The target is a toxin from Roseobacteraceae.

Target sequence: MSRVTFSPAAAADMDAIWDYTVNEWGADQADRYTDDIRDVCISLARGEKRGRIVDVREGYLKHAVGRHLVFFRSTDTGIEVIRILHQSMDVGRHL

Starting minibinder sequence: MSKKEKLKLLKAYWKFRQMLALNELEESQIDEAKELVEKMENGEIEAAFFSKEDLEAFKEIIKNL

Here is the predicted structure of the unmutated complex.
Amino acid sequence: MSRVTFSPAAAADMDAIWDYTVNEWGADQADRYTDDIRDVCISLARGEKRGRIVDVREGYLKHAVGRHLVFFRSTDTGIEVIRILHQSMDVGRHL
Amino acid sequence: MSKKEKLKLLKAYWKFRQMLALNELEESQIDEAKELVEKMENGEIEAAFFSKEDLEAFKEIIKNL
């Protein structure tokens, strides 16, 4: 029923977040942080959390988790995660 | 085992856990996970990199696939 699909770019974003967090705080923290991101994505796909409209891109929604924003769109089966960007990043350049 | 090799194993396990939680495991990822378990059982890599809890969970998941 509720499915989370990662675009190639979003999968790369998760990889990079894990790598960075491992280097800064170790593997346990990297696992916990990326698990939190994943769990938010699952909650969004189930309708347990709602995104906010992204002004620069029609049809896209966003939701904060930790220091990142999950950018996604709804699909027939759940959501597709488009990007996972640090809150300081320029949304227009990276979407 | 080098730090780089250890991180590669931890990342492989991390990827497996993410795909499992998303119900998106593919046949190649299952094969990689089974190969990792086989190497640990054969002594080709040290299982000490994983916490006891993570190792037991990993083996249990693979056993049930």

All structures and outcomes described here were predicted computationally, and none was measured.

The first trial combined Leu7Phe + Trp14Gly + Glu24Pro, and the variant was predicted to bind far less strongly than the starting design. Binder Trp14 had rested against target Met14, Asp15, Trp18 and Asp31 and hydrogen-bonded to Thr34. Binder Leu7 had grazed target Trp18 and Val22, and Glu24 had formed a salt bridge with target Arg3. The variant could not be placed reliably. Losing the large tryptophan ring was a likely cause, though it was not isolated. The starting design remained the current lead.

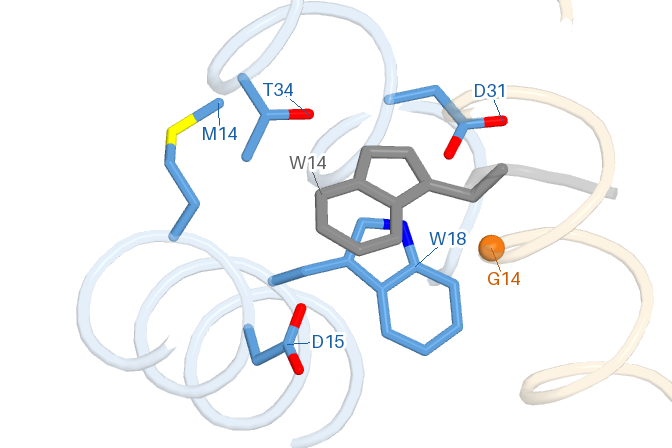
Trp14Gly laid onto the earlier pose, with the old side chain in gray, the new residue in orange, and target Met14, Asp15, Trp18, Asp31 and Thr34 in blue. Only one of the repeated predictions is pictured each time, with dashes for its possible hydrogen bonds; the text goes by what most predictions agree on, which may be fewer bonds.

With Ile30Val, the binder was expected to grip the target about as well as before. Position 30, in the binder's second helix, made no lasting target contact with either side chain, so trimming one carbon probably mattered little. The change was not kept.

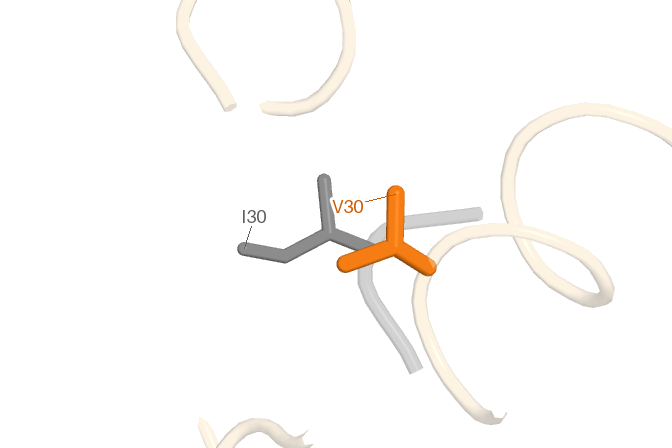
Ile30Val, with no target residue near enough to draw.

With Lys15Arg + Leu22Ala, predicted binding weakened. In the binder's first helix, Lys15 had paired with target Asp15, while Leu22 had nestled against target Val4, Phe6, Arg38 and Ile42. No dependable pose emerged. Arginine preserves the positive charge, so the likelier problem was alanine being too short to cover that largely hydrophobic patch. Both changes were dropped.

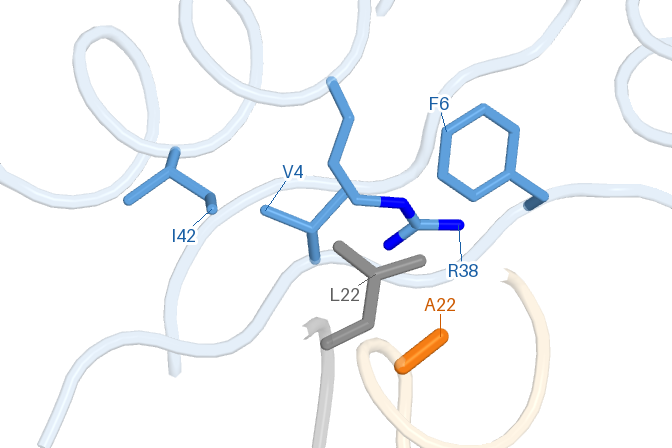
Leu22Ala beside target Val4, Phe6, Arg38 and Ile42.

After Lys15Val + Ala21Leu + Glu24Lys, the modelled interface was far less stable, and the current lead stayed. The changes removed the binder's charge partners for target Asp15 and Arg3, and added bulk where Ala21 had touched target Arg38. Charge repulsion near Arg3 or crowding could have contributed, but the binder's placement was too uncertain to tell.

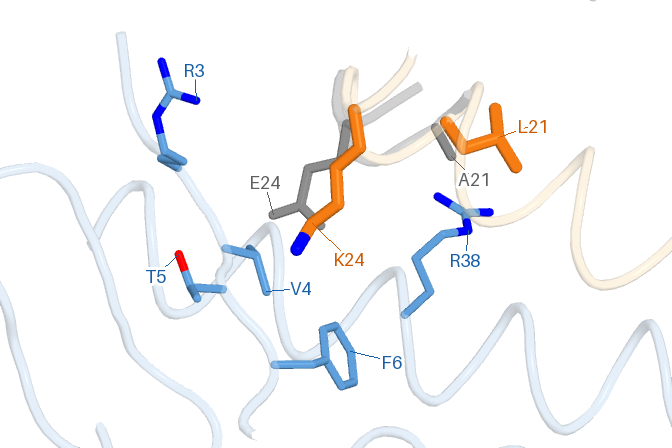
Ala21Leu + Glu24Lys near target Arg3, Phe6 and Arg38.

Glu24Gly + Ala33Pro + Lys34Glu improved predicted binding, and this variant became the current lead. Binder loop position 24 gave up its salt bridge with target Arg3 and only brushed Met1, while binder positions 33 and 34 stayed off the interface. Elsewhere, binder Lys11 turned its contact with target Asp15 into a salt bridge, and binder Ala48 and Phe49 settled against target Phe6. A flexible glycine may have allowed this adjustment, but no single change could be credited.

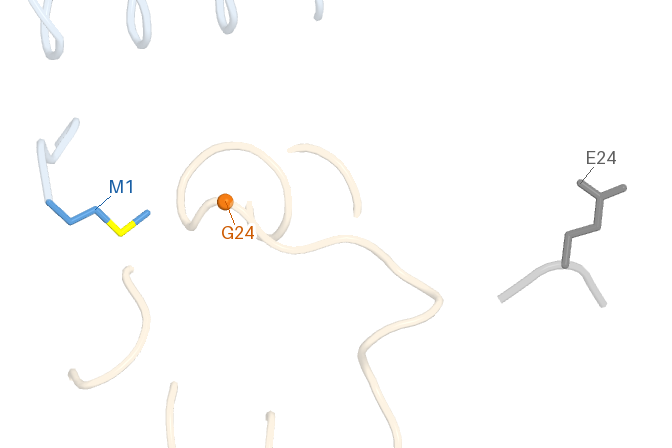
Glu24Gly near target Met1, with the old binder laid onto the new pose.

The Leu10Asn + Ala21Leu variant was predicted to bind far less strongly and was discarded. Binder Leu10 had leaned on target Trp18, which the polar asparagine scarcely reached. Binder Leu21 still met target Arg38, but the salt bridge from binder Arg17 to target Asp31 disappeared. Poorer cover of the tryptophan, extra bulk at position 21, or both may have been responsible.

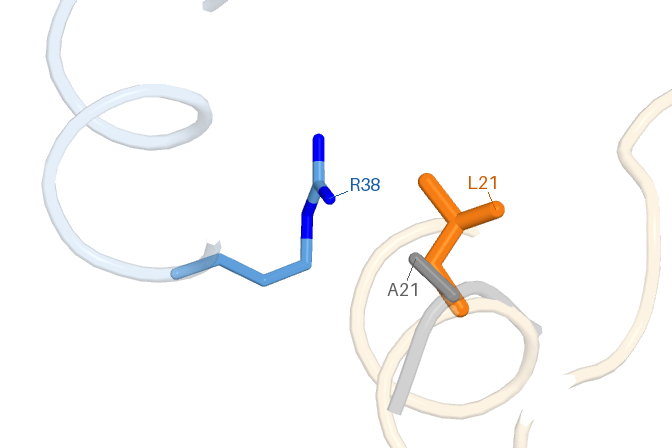
Ala21Leu next to target Arg38.

With Lys11Tyr + Gly24Trp, the binder was expected to grip the target far worse, leaving the current lead in place. Binder Lys11 had bridged to target Asp15 and Asp19 while lying against Trp18. Tyrosine cannot supply that positive charge, and tryptophan may have fitted poorly in the binder's loop. Without a trustworthy pose, both explanations remained tentative.

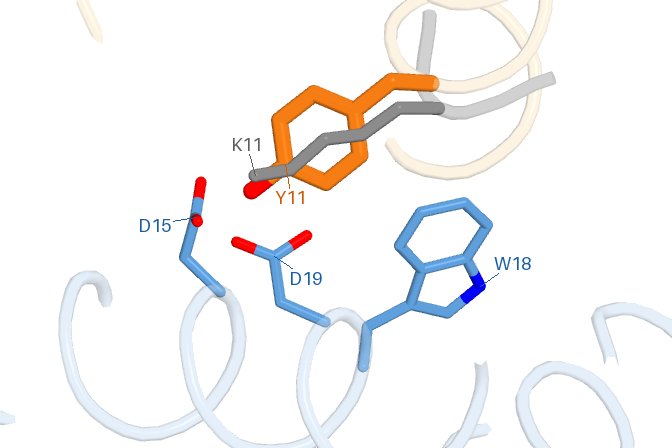
Lys11Tyr laid onto the earlier pose, with target Asp15, Trp18 and Asp19.

With Leu10His, computed binding held steady. Histidine preserved the contact with target Trp18, reached Ala27 and hydrogen-bonded to Asp31. Binder Leu7 and Trp14 also gained contacts with target Val22 and Asp31, respectively. The cost of partly burying a polar ring perhaps offset these additions, and leucine was retained.

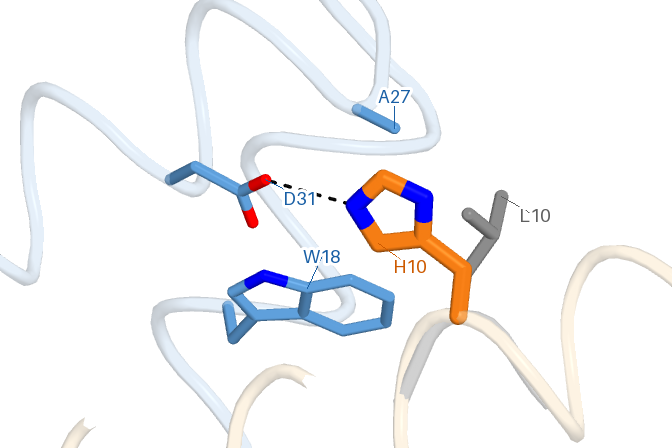
Leu10His among target Trp18, Ala27 and Asp31.

The interface after Lys11Pro + Glu46Asp was predicted to be less stable, so neither change was kept. In a binder loop, Asp46 maintained the salt bridge with target Arg3. Binder Pro11, however, lost the lysine's links to target Asp15, Asp19 and Trp18. Binder Leu10 also left target Trp18, and Trp14 left target Thr34, although binder Gln18 gained packing against target Arg38. Proline plausibly disturbed the first helix as well as removing a useful charge.

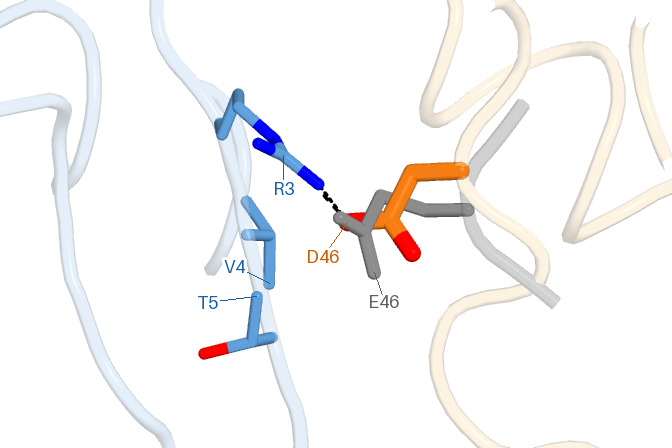
Glu46Asp beside target Arg3, Val4 and Thr5.

Arg17Ser + Ala21Val + Leu22Tyr left predicted binding about where it was, and the set was not adopted. Serine lost the arginine's salt bridges with target Asp31 and Asp35, but also removed a positive charge close to target Arg38. Valine still touched Arg38, and tyrosine added target Ile42 to the leucine's contacts. Meanwhile, binder Trp14 lost touch with target Asp15, and binder Gln18 lost its hydrogen bond to target Arg38. Gains and losses may have cancelled.

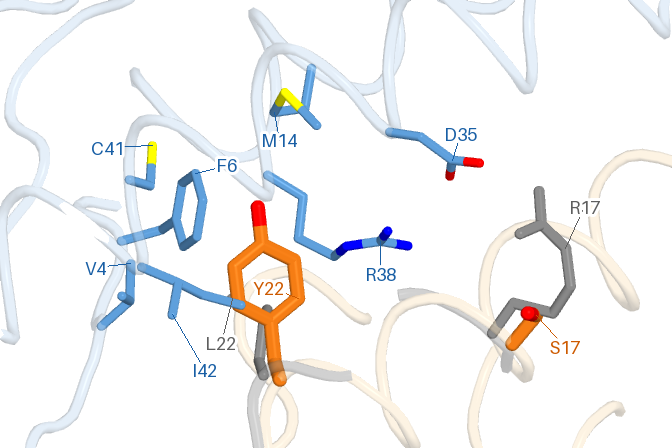
Leu22Tyr + Arg17Ser with target Val4, Phe6, Asp35, Arg38 and Ile42.

The Leu7Ala + Gln18Met variant was computed to bind less strongly and was set aside. Shortening binder Leu7 removed its contact with target Trp18. Binder Gln18 had hydrogen-bonded to target Asp35 and Arg38, whereas methionine simply lay against Met14, Thr34 and Arg38. That new packing apparently did not make up for the losses at the two positions.

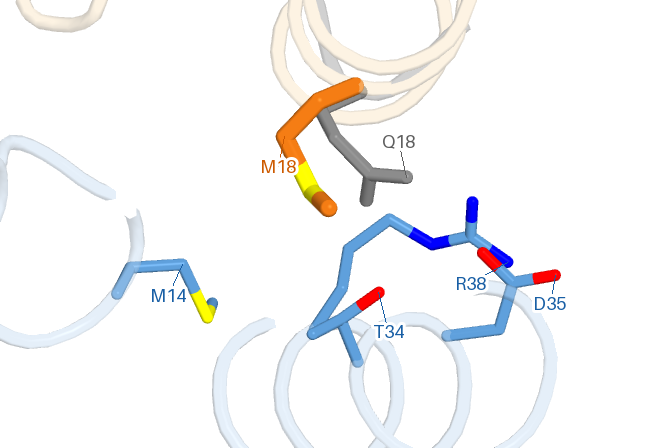
Gln18Met among target Met14, Thr34, Asp35 and Arg38.

With Ala21Lys + Leu22Tyr + Ile45Glu, the binder's predicted grip was far worse, and the current lead stood. No reliable arrangement of the complex was found. Binder Ile45 had made no persistent target contact, and tyrosine at position 22 had been tolerated in another combination. Suspicion therefore fell on binder Lys21, a long, positive side chain where alanine had sat against target Arg38.

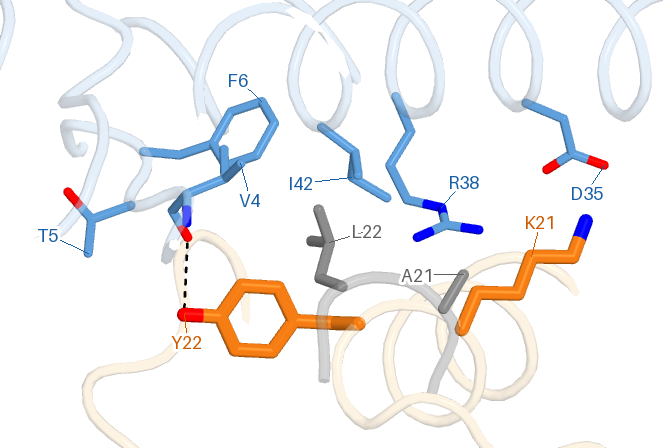
Leu22Tyr + Ala21Lys near target Val4, Phe6, Arg38 and Ile42.

With Leu7Pro + Arg17Ala + Phe49Tyr, modelled binding weakened sharply, and the variant was dropped. Binder position 7 lost target Trp18, and position 17 lost its bridges to target Asp31 and Asp35. Binder Tyr49 kept target Phe6 and Ala11 but not Met14. Binder Lys11 also lost its charge pairing with target Asp15, and Ala48 left target Phe6. Since an earlier variant had tolerated losing Arg17, proline in the first helix was a reasonable suspect.

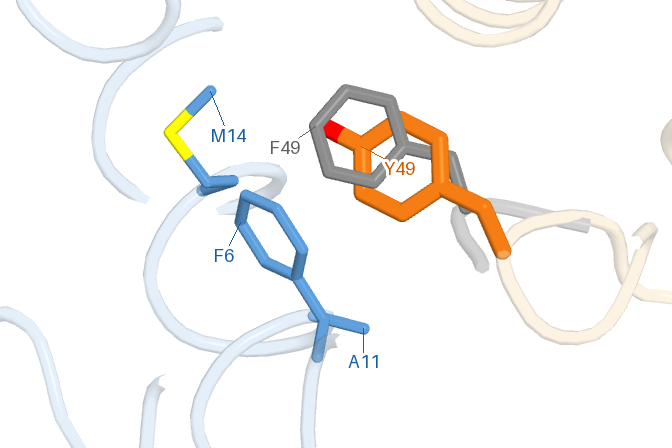
Phe49Tyr beside target Phe6, Ala11 and Met14.

After Ala21Glu + Glu46Phe, the predicted interface was about as stable as before. Binder Glu21 lay against target Arg38 without forming a salt bridge. Binder position 46 exchanged its bridge to target Arg3 for contact with Thr5, and binder Ala48 slipped off target Phe6. The Arg3 pairing thus seemed replaceable, but neither change was carried forward.

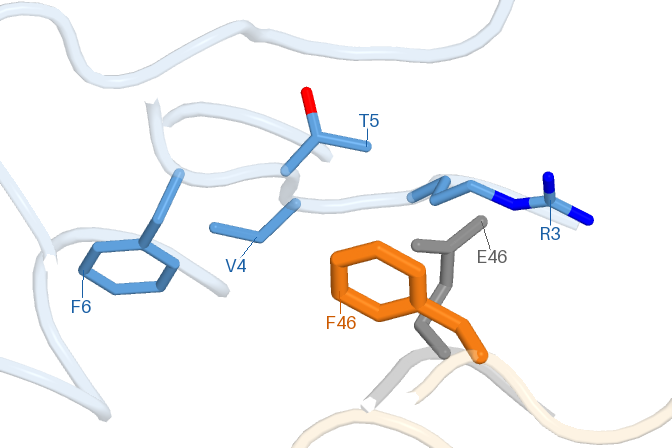
Glu46Phe alongside target Arg3, Val4, Thr5 and Phe6.

Pro33Ala + Phe50Tyr greatly improved predicted binding, making this variant the current lead. The contacts did not explain the gain: neither binder position consistently touched the target before or after, and binder Ala48 lost contact with target Phe6. Restoring alanine may have steadied the second helix, but its effect could not be separated from that of the loop tyrosine.

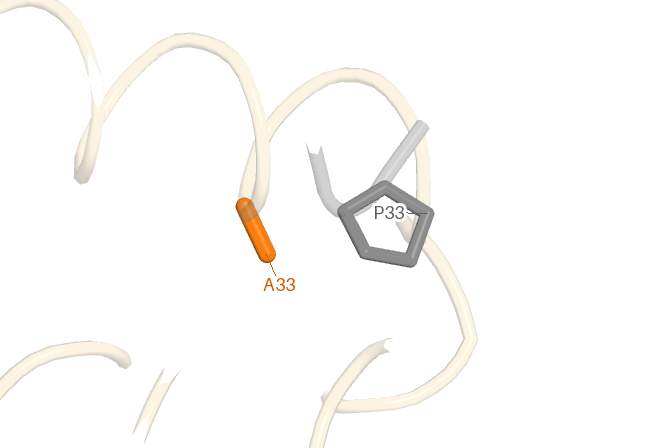
Pro33Ala, with the old binder laid onto the new pose and no target residue near enough to draw.

The Phe49Ile variant was predicted to bind more strongly and took over as the current lead. In the preceding design, binder Phe49 had touched target Ala11 and Met14, whereas isoleucine touched Phe6 and Ala11. The smaller, branched side chain remained hydrophobic and may have fitted this nonpolar patch better than a flat ring.

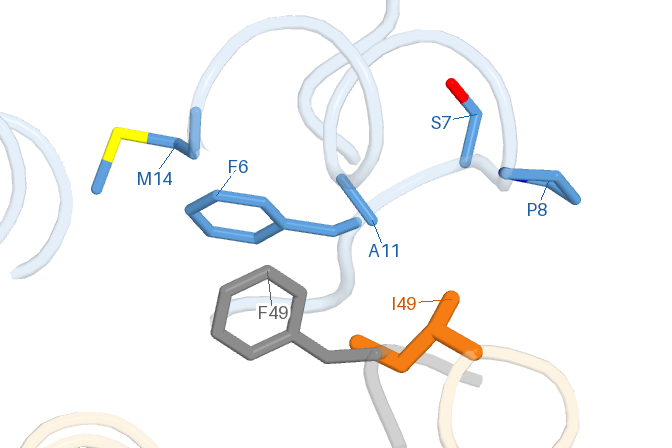
Phe49Ile near target Phe6, Pro8, Ala11 and Met14.

With Trp14Leu, the binder was expected to hold the target far more weakly, so tryptophan stayed. Its ring had spanned target Met14, Asp15, Trp18 and Thr34, hydrogen-bonding to the threonine, while the leucine variant had no convincing pose. This single change suggested that hydrophobicity alone was not enough, since leucine lacks both the broad ring and its hydrogen-bond donor.

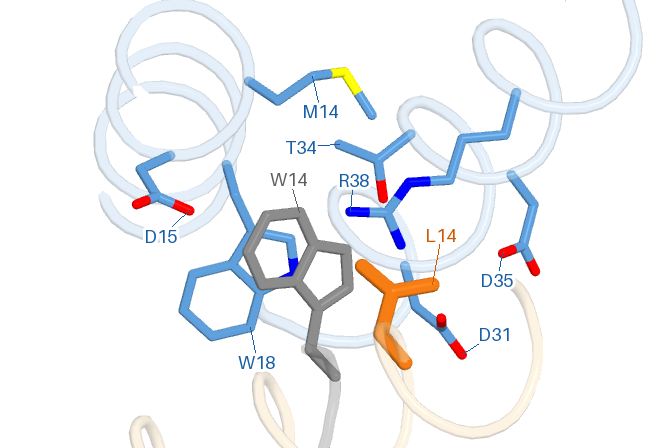
Trp14Leu among target Met14, Asp15, Trp18 and Thr34.

The best design overall carried Glu24Gly + Lys34Glu + Phe49Ile + Phe50Tyr. It was predicted to bind far better than the starting design, and its interface was modelled with confidence.

Final sequence: MSKKEKLKLLKAYWKFRQMLALNGLEESQIDEAEELVEKMENGEIEAAIYSKEDLEAFKEIIKNL

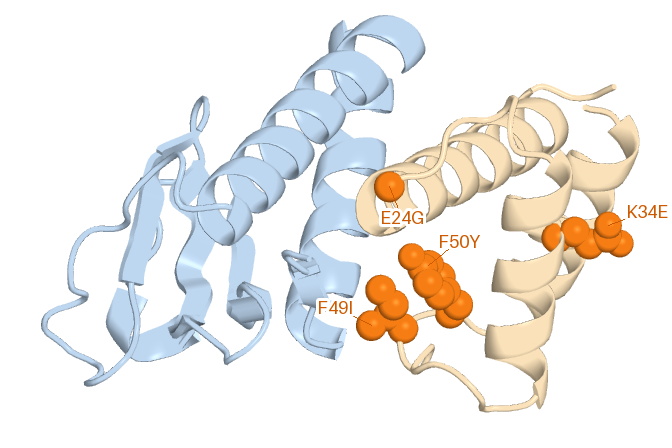
The final complex, with the target in pale blue, the binder in pale orange, and side chains that differ from the start as orange spheres.

For this target, the predictions favored a binder whose first helix carried most of the interface, with Trp14 as its best-supported anchor. Around it, they favored positive Lys11 and Lys15 facing the target's Asp15 and Asp19 patch, leucine or histidine at position 10 against target Trp18, and a hydrogen-bonding Gln18 facing target Asp35 and Arg38. Binder Arg17 paired with target Asp31 and Asp35, though one combination managed without it. The target's hydrophobic surface around Phe6 suited leucine or tyrosine at binder position 22 and isoleucine at loop position 49. Binder Gly24, Ala33, Glu34 and Tyr50 belonged to favorable combinations despite little or no target contact.

The predictions argued most clearly against shrinking binder Trp14. With less certainty, because these changes came in groups, they also disfavored proline in the first helix, losing the charge of Lys11 or Lys15, cutting Leu22 to alanine, and placing leucine or lysine at position 21, where alanine, valine and glutamate were tolerated.